The target is DNA primase from Muribaculaceae, possibly a single domain of it: MNIDEIRKVSLVEFLNQLGYQPTGRDSKGLWFYAPYRSERKPSFHVNPRKGVWFDFGSGAGGDIFTLAENCVTPPTSSDRRSSSPKK

The starting binder is a nanobody, numbered sequentially along its chain: QVQLQESGGGLEQPGGSLRLSCATSGVTGDIYGMGWYRQAPGKQRELVATFAPGLKKLYADFVEGRFTISRDNAKNTVYLQMNGLRPEDTAVYYCHALILSESRGDPDHYWGQGTQVTVSS

Backbone model:
């Protein structure tokens, strides 16, 4: 899926097209297993209304574009967007 | 402005206990997540425990029931009760808040300064 195609789909549609289905639901969004790493418990949350996701297991988060980047180049702690300790 | 103030770290013996506290102030948006991560030298930062959407509490597998996250909404404080401490729990523990603004876009991440927990053999 290229950038132009990514611009046309929601976070949930993007995950579904990659073969990932929600594992749970709450009032703010949907839970998934993170699509770019292995984990025992689902810790990846999507808020469809805000268009954002957060991977509580790694501390990474972002929008559909950063998710697409992570699926190509999976993050580490040092590579997470907005997740480094800040003053 | 959002501030996170951590306390409660220190030196402990294996099997001992510590209680970490994180006081928050200045929050003007929805708290999406609030909890604790840790980082040992030469290792990546990892989840310890956090409150998450849907009234969830998430714990890392290595916690194995030894740590408990709790909060006092009246004091805007989140706690991590750490029991059965092991030398491998030695790390800097960071308080983390994830706050959604009213605007669309990436959530705002806030980190405390970190508090050292050392468990000596």

All structures and outcomes here are predictions of the interface and its quality, and none has been tested by experiment.

The first round makes the swap L58Y in the nanobody's CDR2, where Leu58 rests against target residues Trp31, Ser43 and Phe56. The calculation has no real preference between the two designs. Tyrosine keeps those neighbors, reaches the target's Lys41 and hydrogen-bonds to the backbone of its Pro42. Losses elsewhere, including a hydrogen bond from binder Tyr37 to the target's Phe56 backbone, may cancel the gain. Leucine stays.

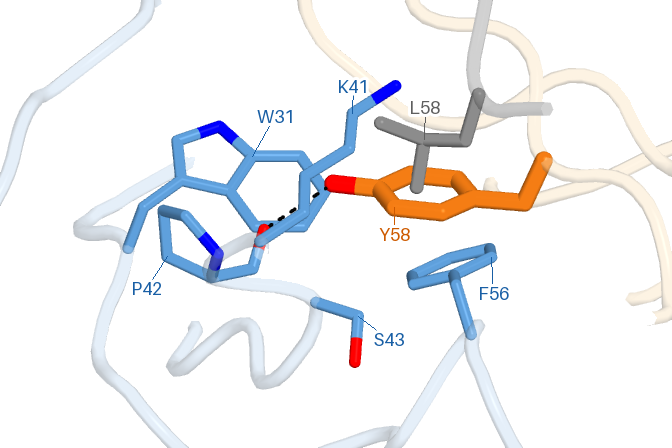
L58Y beside target Trp31, Lys41, Pro42, Ser43 and Phe56, with the old side chain in gray, the new one in orange and the target's residues in blue. The close-ups each come from a single predicted structure, whose polar contacts are dashed; some don't hold up in repeat predictions, and the text doesn't count them.

Next comes K56R+D106G. Lys56 in CDR2 lies against the target's Trp31, while Asp106 in CDR3 only grazes target Val52, Gly62 and Asp63. Predicted stability is essentially unchanged, and so is the baseline. Arginine takes over the tryptophan contact, as another long, positively charged side chain plausibly would, and glycine gives up contacts that were already faint.

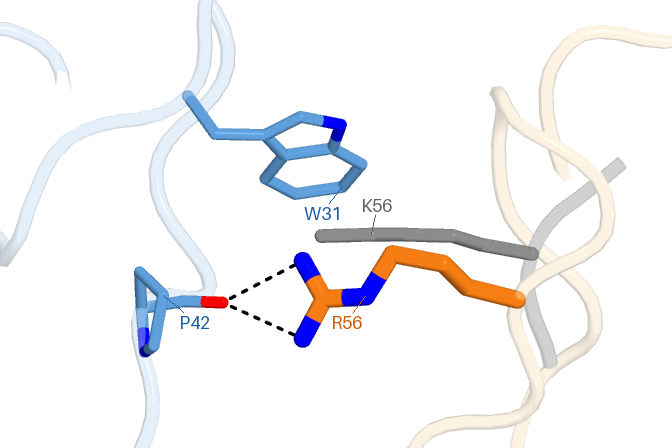
K56R with target Trp31 and Pro42.

F51D replaces a CDR2 phenylalanine that scarcely reaches the target's Phe56. The swap is disfavored by the calculation, which no longer places the nanobody on the target with confidence. This position usually faces a nanobody's core, so a charge here may disturb the support beneath CDR2.

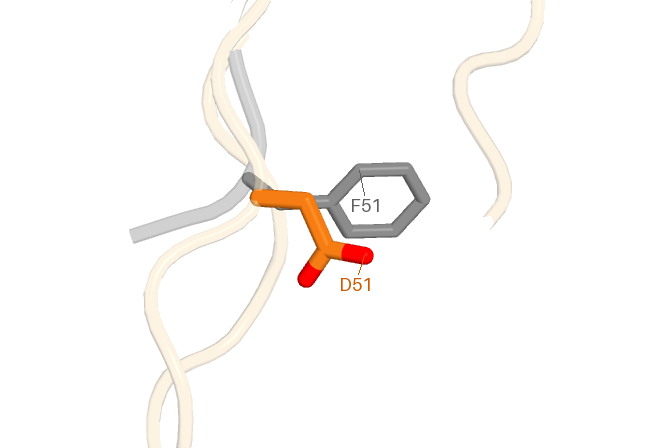
F51D, with no target residue near enough to be drawn.

In CDR3, I99V shortens a side chain that has no lasting contact with the target. The calculation treats it as neutral, and Ile99 stays. Valine makes no lasting contact either, and it probably preserves enough of isoleucine's branched, hydrophobic character to fill the same role.

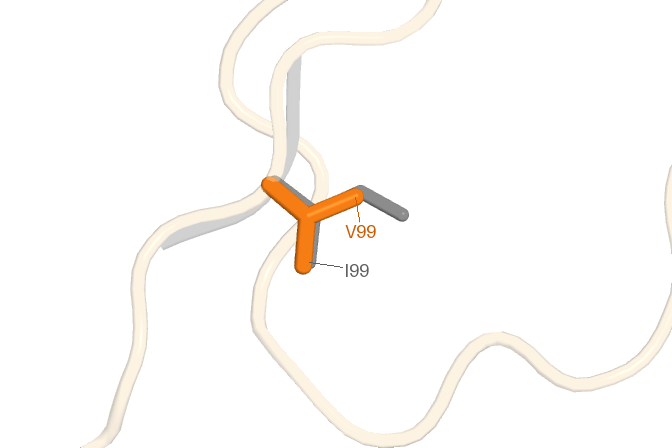
I99V, with no target residue within drawing range.

The swap S101D alters a CDR3 residue whose backbone hydrogen-bonds to the target's Lys50. It is neither favored nor disfavored by the calculation, and is set aside. The hydrogen bond disappears and aspartate only brushes the lysine. Placing opposite charges near each other does not guarantee a salt bridge.

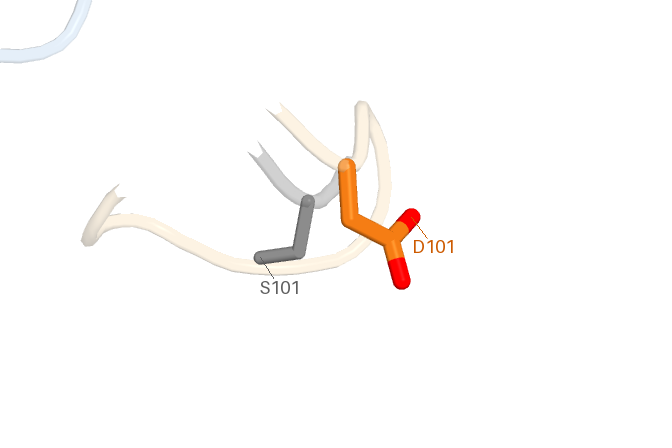
S101D, shown without target residues because none is close enough.

G54N+K56F changes two CDR2 positions: Gly54, in faint contact with target Asp26, and Lys56, on target Trp31. The pair is predicted to destabilize the complex. No reliable binding arrangement emerges, so there are no new contacts to read. The turn may need glycine's flexibility, or the tryptophan may prefer a cationic partner, and this round cannot separate the two.

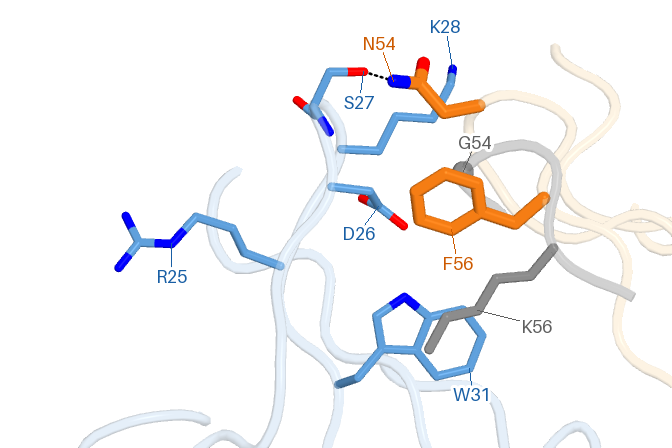
G54N+K56F near target Arg25, Asp26, Ser27, Lys28 and Trp31.

With K57I, the change falls on a CDR2 lysine that makes no persistent target contact. The calculation favors it, and it enters the baseline. Isoleucine stays clear of the target too, so contacts do not explain the gain. One possibility is that a β-branched residue steadies the strand between binder positions 56 and 58, both of which meet the target's Trp31.

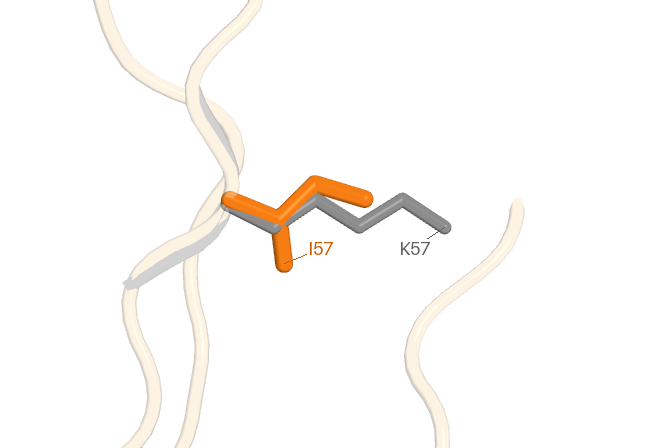
K57I, with no target residue close enough to appear.

The following round combines G54V+L100V. Gly54 in CDR2 skims the target's Asp26, and Leu100 in CDR3 leans on its Lys50. This combination is disfavored by the calculation. Binder Val54 now presses against target Asp26 and Lys28, while Val100 retains the Lys50 contact. Both designs that replace Gly54 have lost ground, which hints that the turn needs glycine, though each carries a second swap.

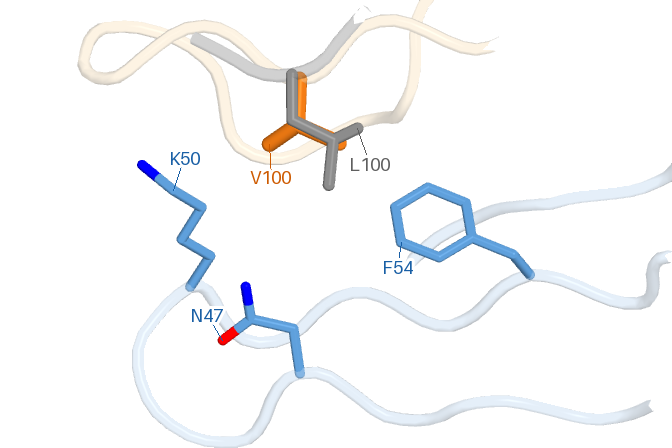
L100V with target Asn47, Lys50 and Phe54.

L58I returns to the CDR2 leucine that sits against target Trp31, Ser43 and Phe56. On this baseline the swap is predicted to destabilize the complex. Isoleucine touches the same residues, so their identity offers no explanation. Moving the branch closer to the backbone may subtly alter the fit in these surroundings.

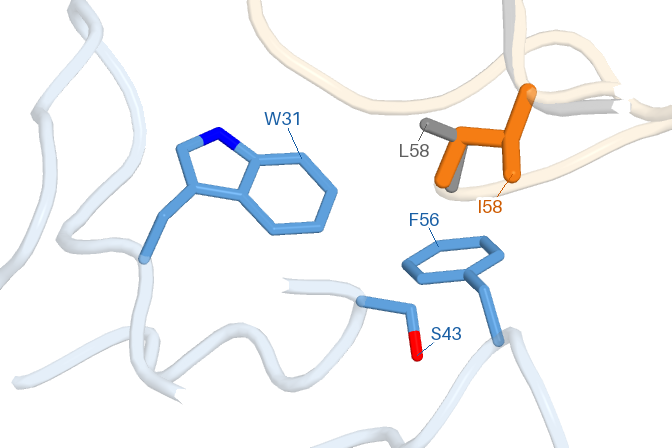
L58I against target Trp31, Ser43 and Phe56.

A52G removes the CDR2 methyl group that nestles against the target's Trp31 and Phe56. The calculation disfavors the change. Glycine loses the tryptophan and keeps only a trace of contact with the phenylalanine, and a new salt bridge from binder Glu102 to target Lys50 does not compensate. The methyl probably fills a small but valuable space beside the rings.

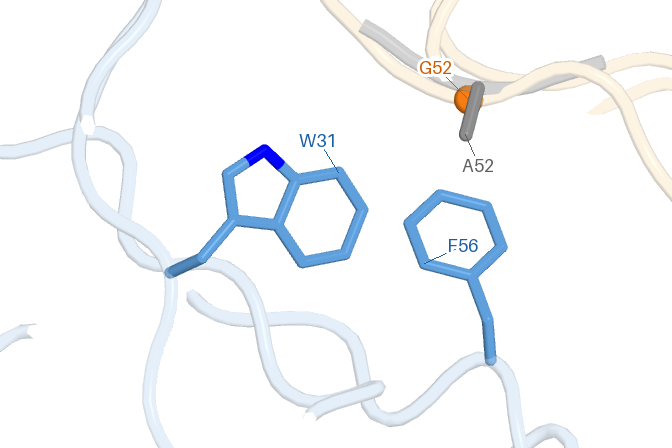
A52G beside target Trp31 and Phe56.

In CDR1, G33S adds a side chain where glycine lies just within reach of the target's Phe56. A less stable complex is predicted. Serine makes fuller contact with the ring, but binder Leu98 loses its own hold on that ring, and binder Leu58 parts from target Ser43. Even a small polar addition seems to crowd the nonpolar packing nearby.

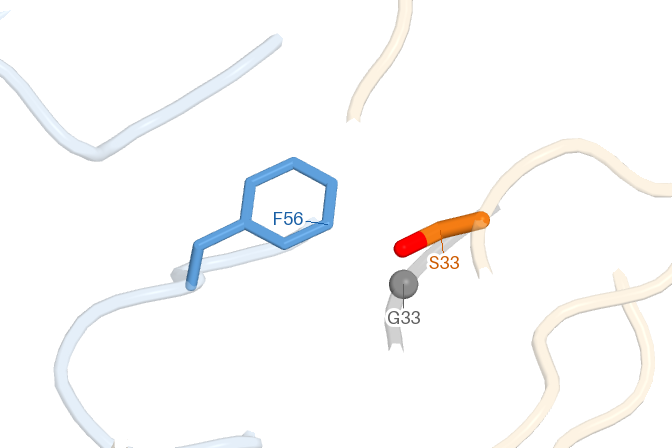
G33S next to target Phe56.

P107F replaces a CDR3 proline that rests on the target's Val52. The swap is predicted to stabilize the complex and joins K57I in the baseline. Phenylalanine keeps Val52 and extends across target Trp53 and Phe54. These residues form a hydrophobic stretch of strand, and a broad aromatic ring likely covers it better than compact proline can.

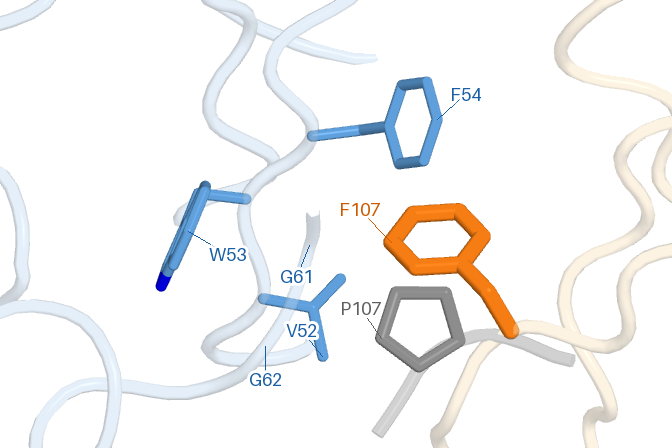
P107F with target Val52, Trp53, Phe54, Gly61 and Gly62.

H96L follows, at the base of CDR3. His96 touches the target's Phe54 in the starting design but has no consistent target contact in the present baseline. The calculation strongly disfavors the swap. Leucine only grazes Phe54, and binder Tyr32 shifts its hydrogen bond from target Asn47 to His45. Such modest changes hardly account for so large a penalty, so histidine may help to shape the binding face.

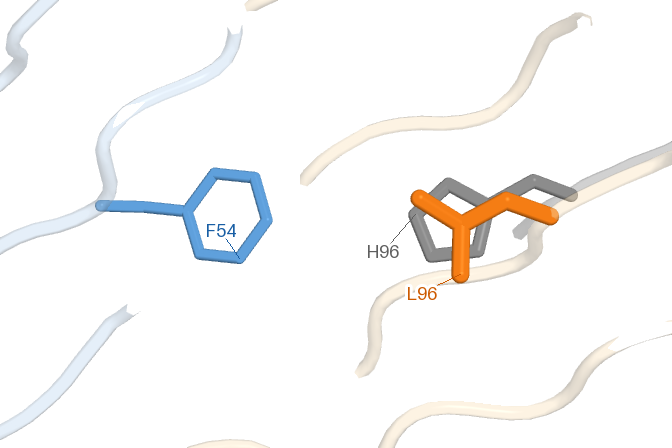
H96L near target Phe54.

The next round brings together K56R+L58I in CDR2. In the baseline, Lys56 contacts target Trp31, and Leu58 contacts both Trp31 and Phe56. The pair is favored by the calculation, and both swaps are carried forward. Arg56 stays on the tryptophan, while Ile58 holds both rings and adds target Ser43, although binder Tyr37 loses its hydrogen bond to the Phe56 backbone.

Arginine's flat, charged tip may suit the indole ring, but neither swap can take the credit. K56R was neutral alongside D106G, and L58I alone was disfavored. Their value may depend on each other or on the Phe107 adopted since.

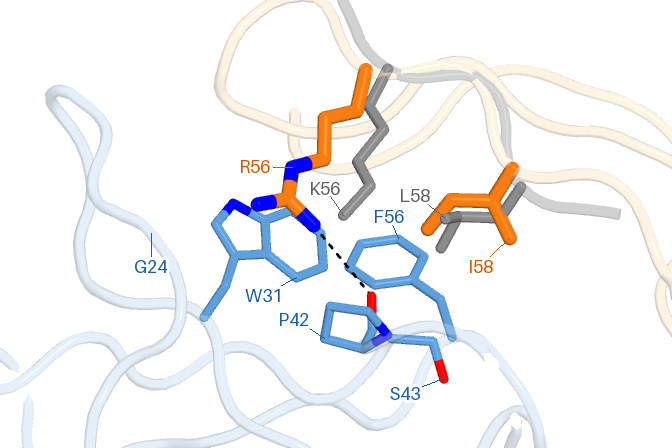
K56R+L58I with target Gly24, Trp31, Pro42, Ser43 and Phe56.

Y32E+R56F involves two loops. Tyr32 in CDR1 lies along target Lys28 and hydrogen-bonds to target Asn47, while Arg56 in CDR2 covers target Trp31. Together the swaps are predicted to destabilize the complex severely. Glutamate forms a salt bridge with Lys28, but binder Asp30 loses its own, and the Asn47 bond is gone. The new phenylalanine still meets Trp31. One salt bridge seems merely to replace another at the cost of tyrosine's contacts, though the lost arginine may also matter.

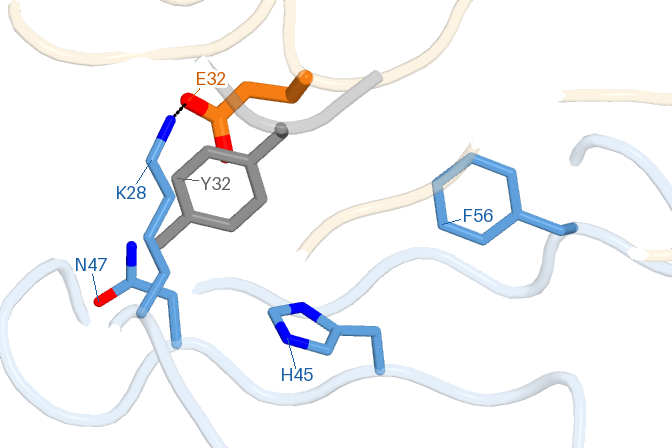
Y32E among target Lys28, His45, Asn47 and Phe56.

In I31T+F107Y, the residues replaced are Ile31 of CDR1, at the fringe of target Lys28, and Phe107 of CDR3, spread over target Val52, Trp53 and Phe54. The calculation disfavors this design by a wide margin. Threonine remains peripheral, tyrosine loses Trp53, and binder Leu100 slips off Val52. The added hydroxyl may fit poorly on this hydrophobic surface, but a contribution from I31T cannot be excluded.

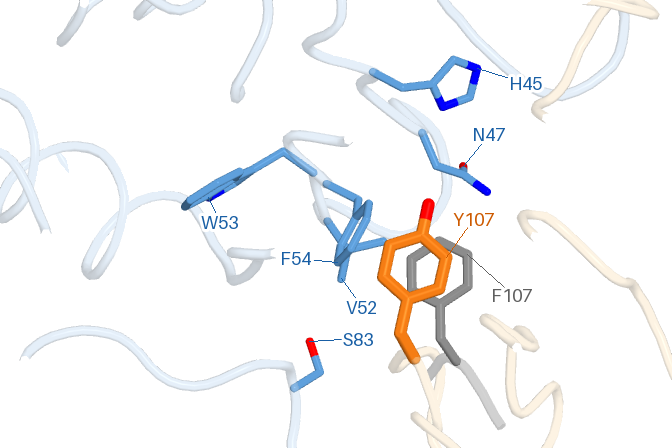
F107Y with target His45, Asn47, Val52, Trp53 and Phe54.

T50S trims a methyl group from a CDR2 residue that touches the target's Phe56 only lightly. The swap is predicted to destabilize the complex. Serine makes the same faint contact, leaving the cause unclear. The methyl may support the binder's own packing around that ring.

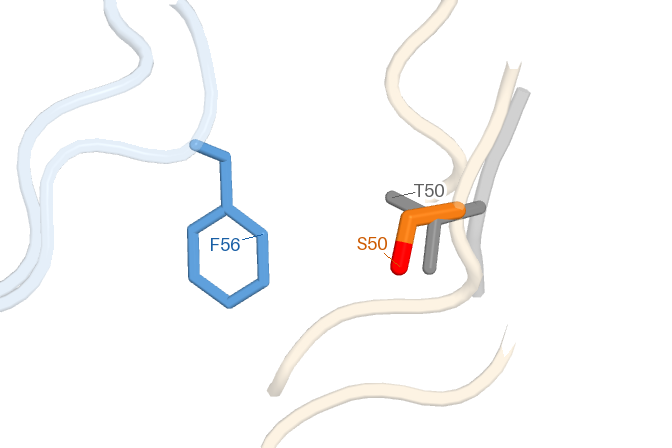
T50S beside target Phe56.

R56G strips away the CDR2 side chain that lies on target Trp31. It is disfavored by the calculation. Glycine has no sustained target contact, and new contacts between framework Gln44 and target Ser78 do not make up the difference. Because this swap is made alone, it supports the inference that covering Trp31 from this position is worthwhile.

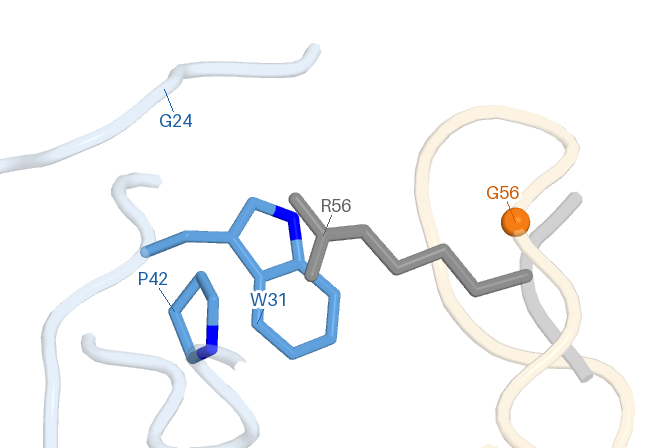
R56G with target Gly24, Trp31 and Pro42.

D106Y+F107L changes neighbors in CDR3: Asp106, which holds no regular target contact, and Phe107, which spans target Val52, Trp53 and Phe54. A large destabilization of the complex is predicted. Leucine retains only Phe54, and tyrosine just brushes Val52. Reduced coverage of the strand is a likely cause, although the bulkier residue at 106 could also distort the loop.

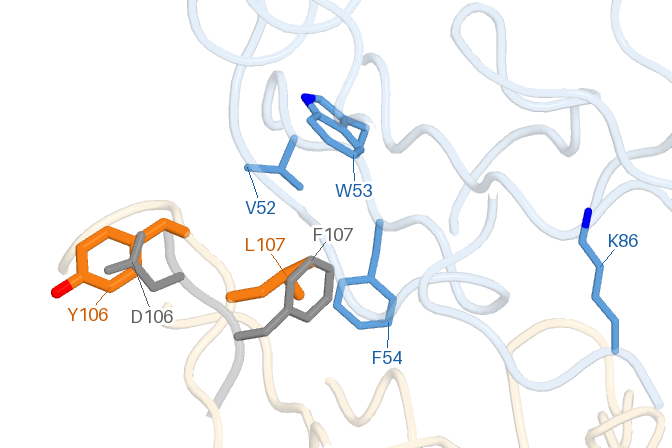
D106Y+F107L with target Val52, Trp53, Phe54 and Lys86.

The best design overall carries K56R+K57I+L58I+P107F. The calculation strongly favors it over the starting nanobody and models its interface with confidence.

Its sequence is: QVQLQESGGGLEQPGGSLRLSCATSGVTGDIYGMGWYRQAPGKQRELVATFAPGLRIIYADFVEGRFTISRDNAKNTVYLQMNGLRPEDTAVYYCHALILSESRGDFDHYWGQGTQVTVSS

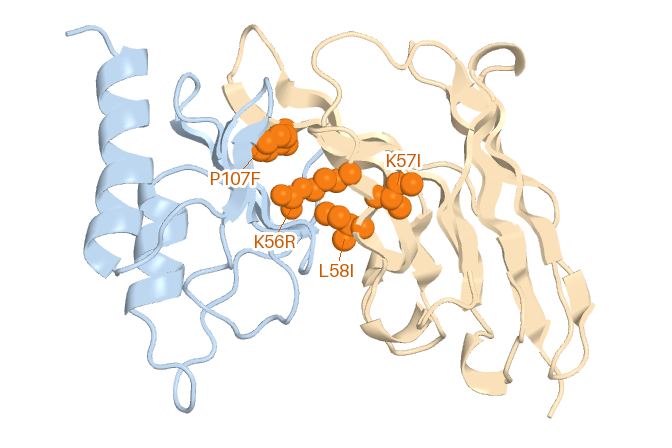
The final complex, with the target in pale blue, the binder in pale orange and the side chains that differ from the start as orange spheres.

On this target, the predictions favor close coverage of two hydrophobic patches. The target's Trp31 and Phe56 are met by CDR2, with small nonpolar Ala52 and Pro53 against both rings, a long side chain such as Arg56 on the tryptophan, and aliphatic Ile58, whose advantage depends on its context. The target's Val52, Trp53 and Phe54 are best served by phenylalanine at binder position 107, flanked by Leu98, Leu100 and His109. At the polar edge, binder Asp30 pairs with target Lys28, and binder Tyr32 hydrogen-bonds to target Asn47.

Away from the main contacts, the predictions favor Ile57 and the retention of Thr50, Phe51 and His96 in the binder. They argue against adding bulk at Gly33, introducing a charge at 51, or reducing 52 or 56 to glycine. With less certainty, since the swaps came in pairs, they also discourage replacing Tyr32, Gly54 or Phe107, or putting phenylalanine at 56. A new hydrogen bond or salt bridge is no assurance of better predicted binding when existing contacts are given up for it.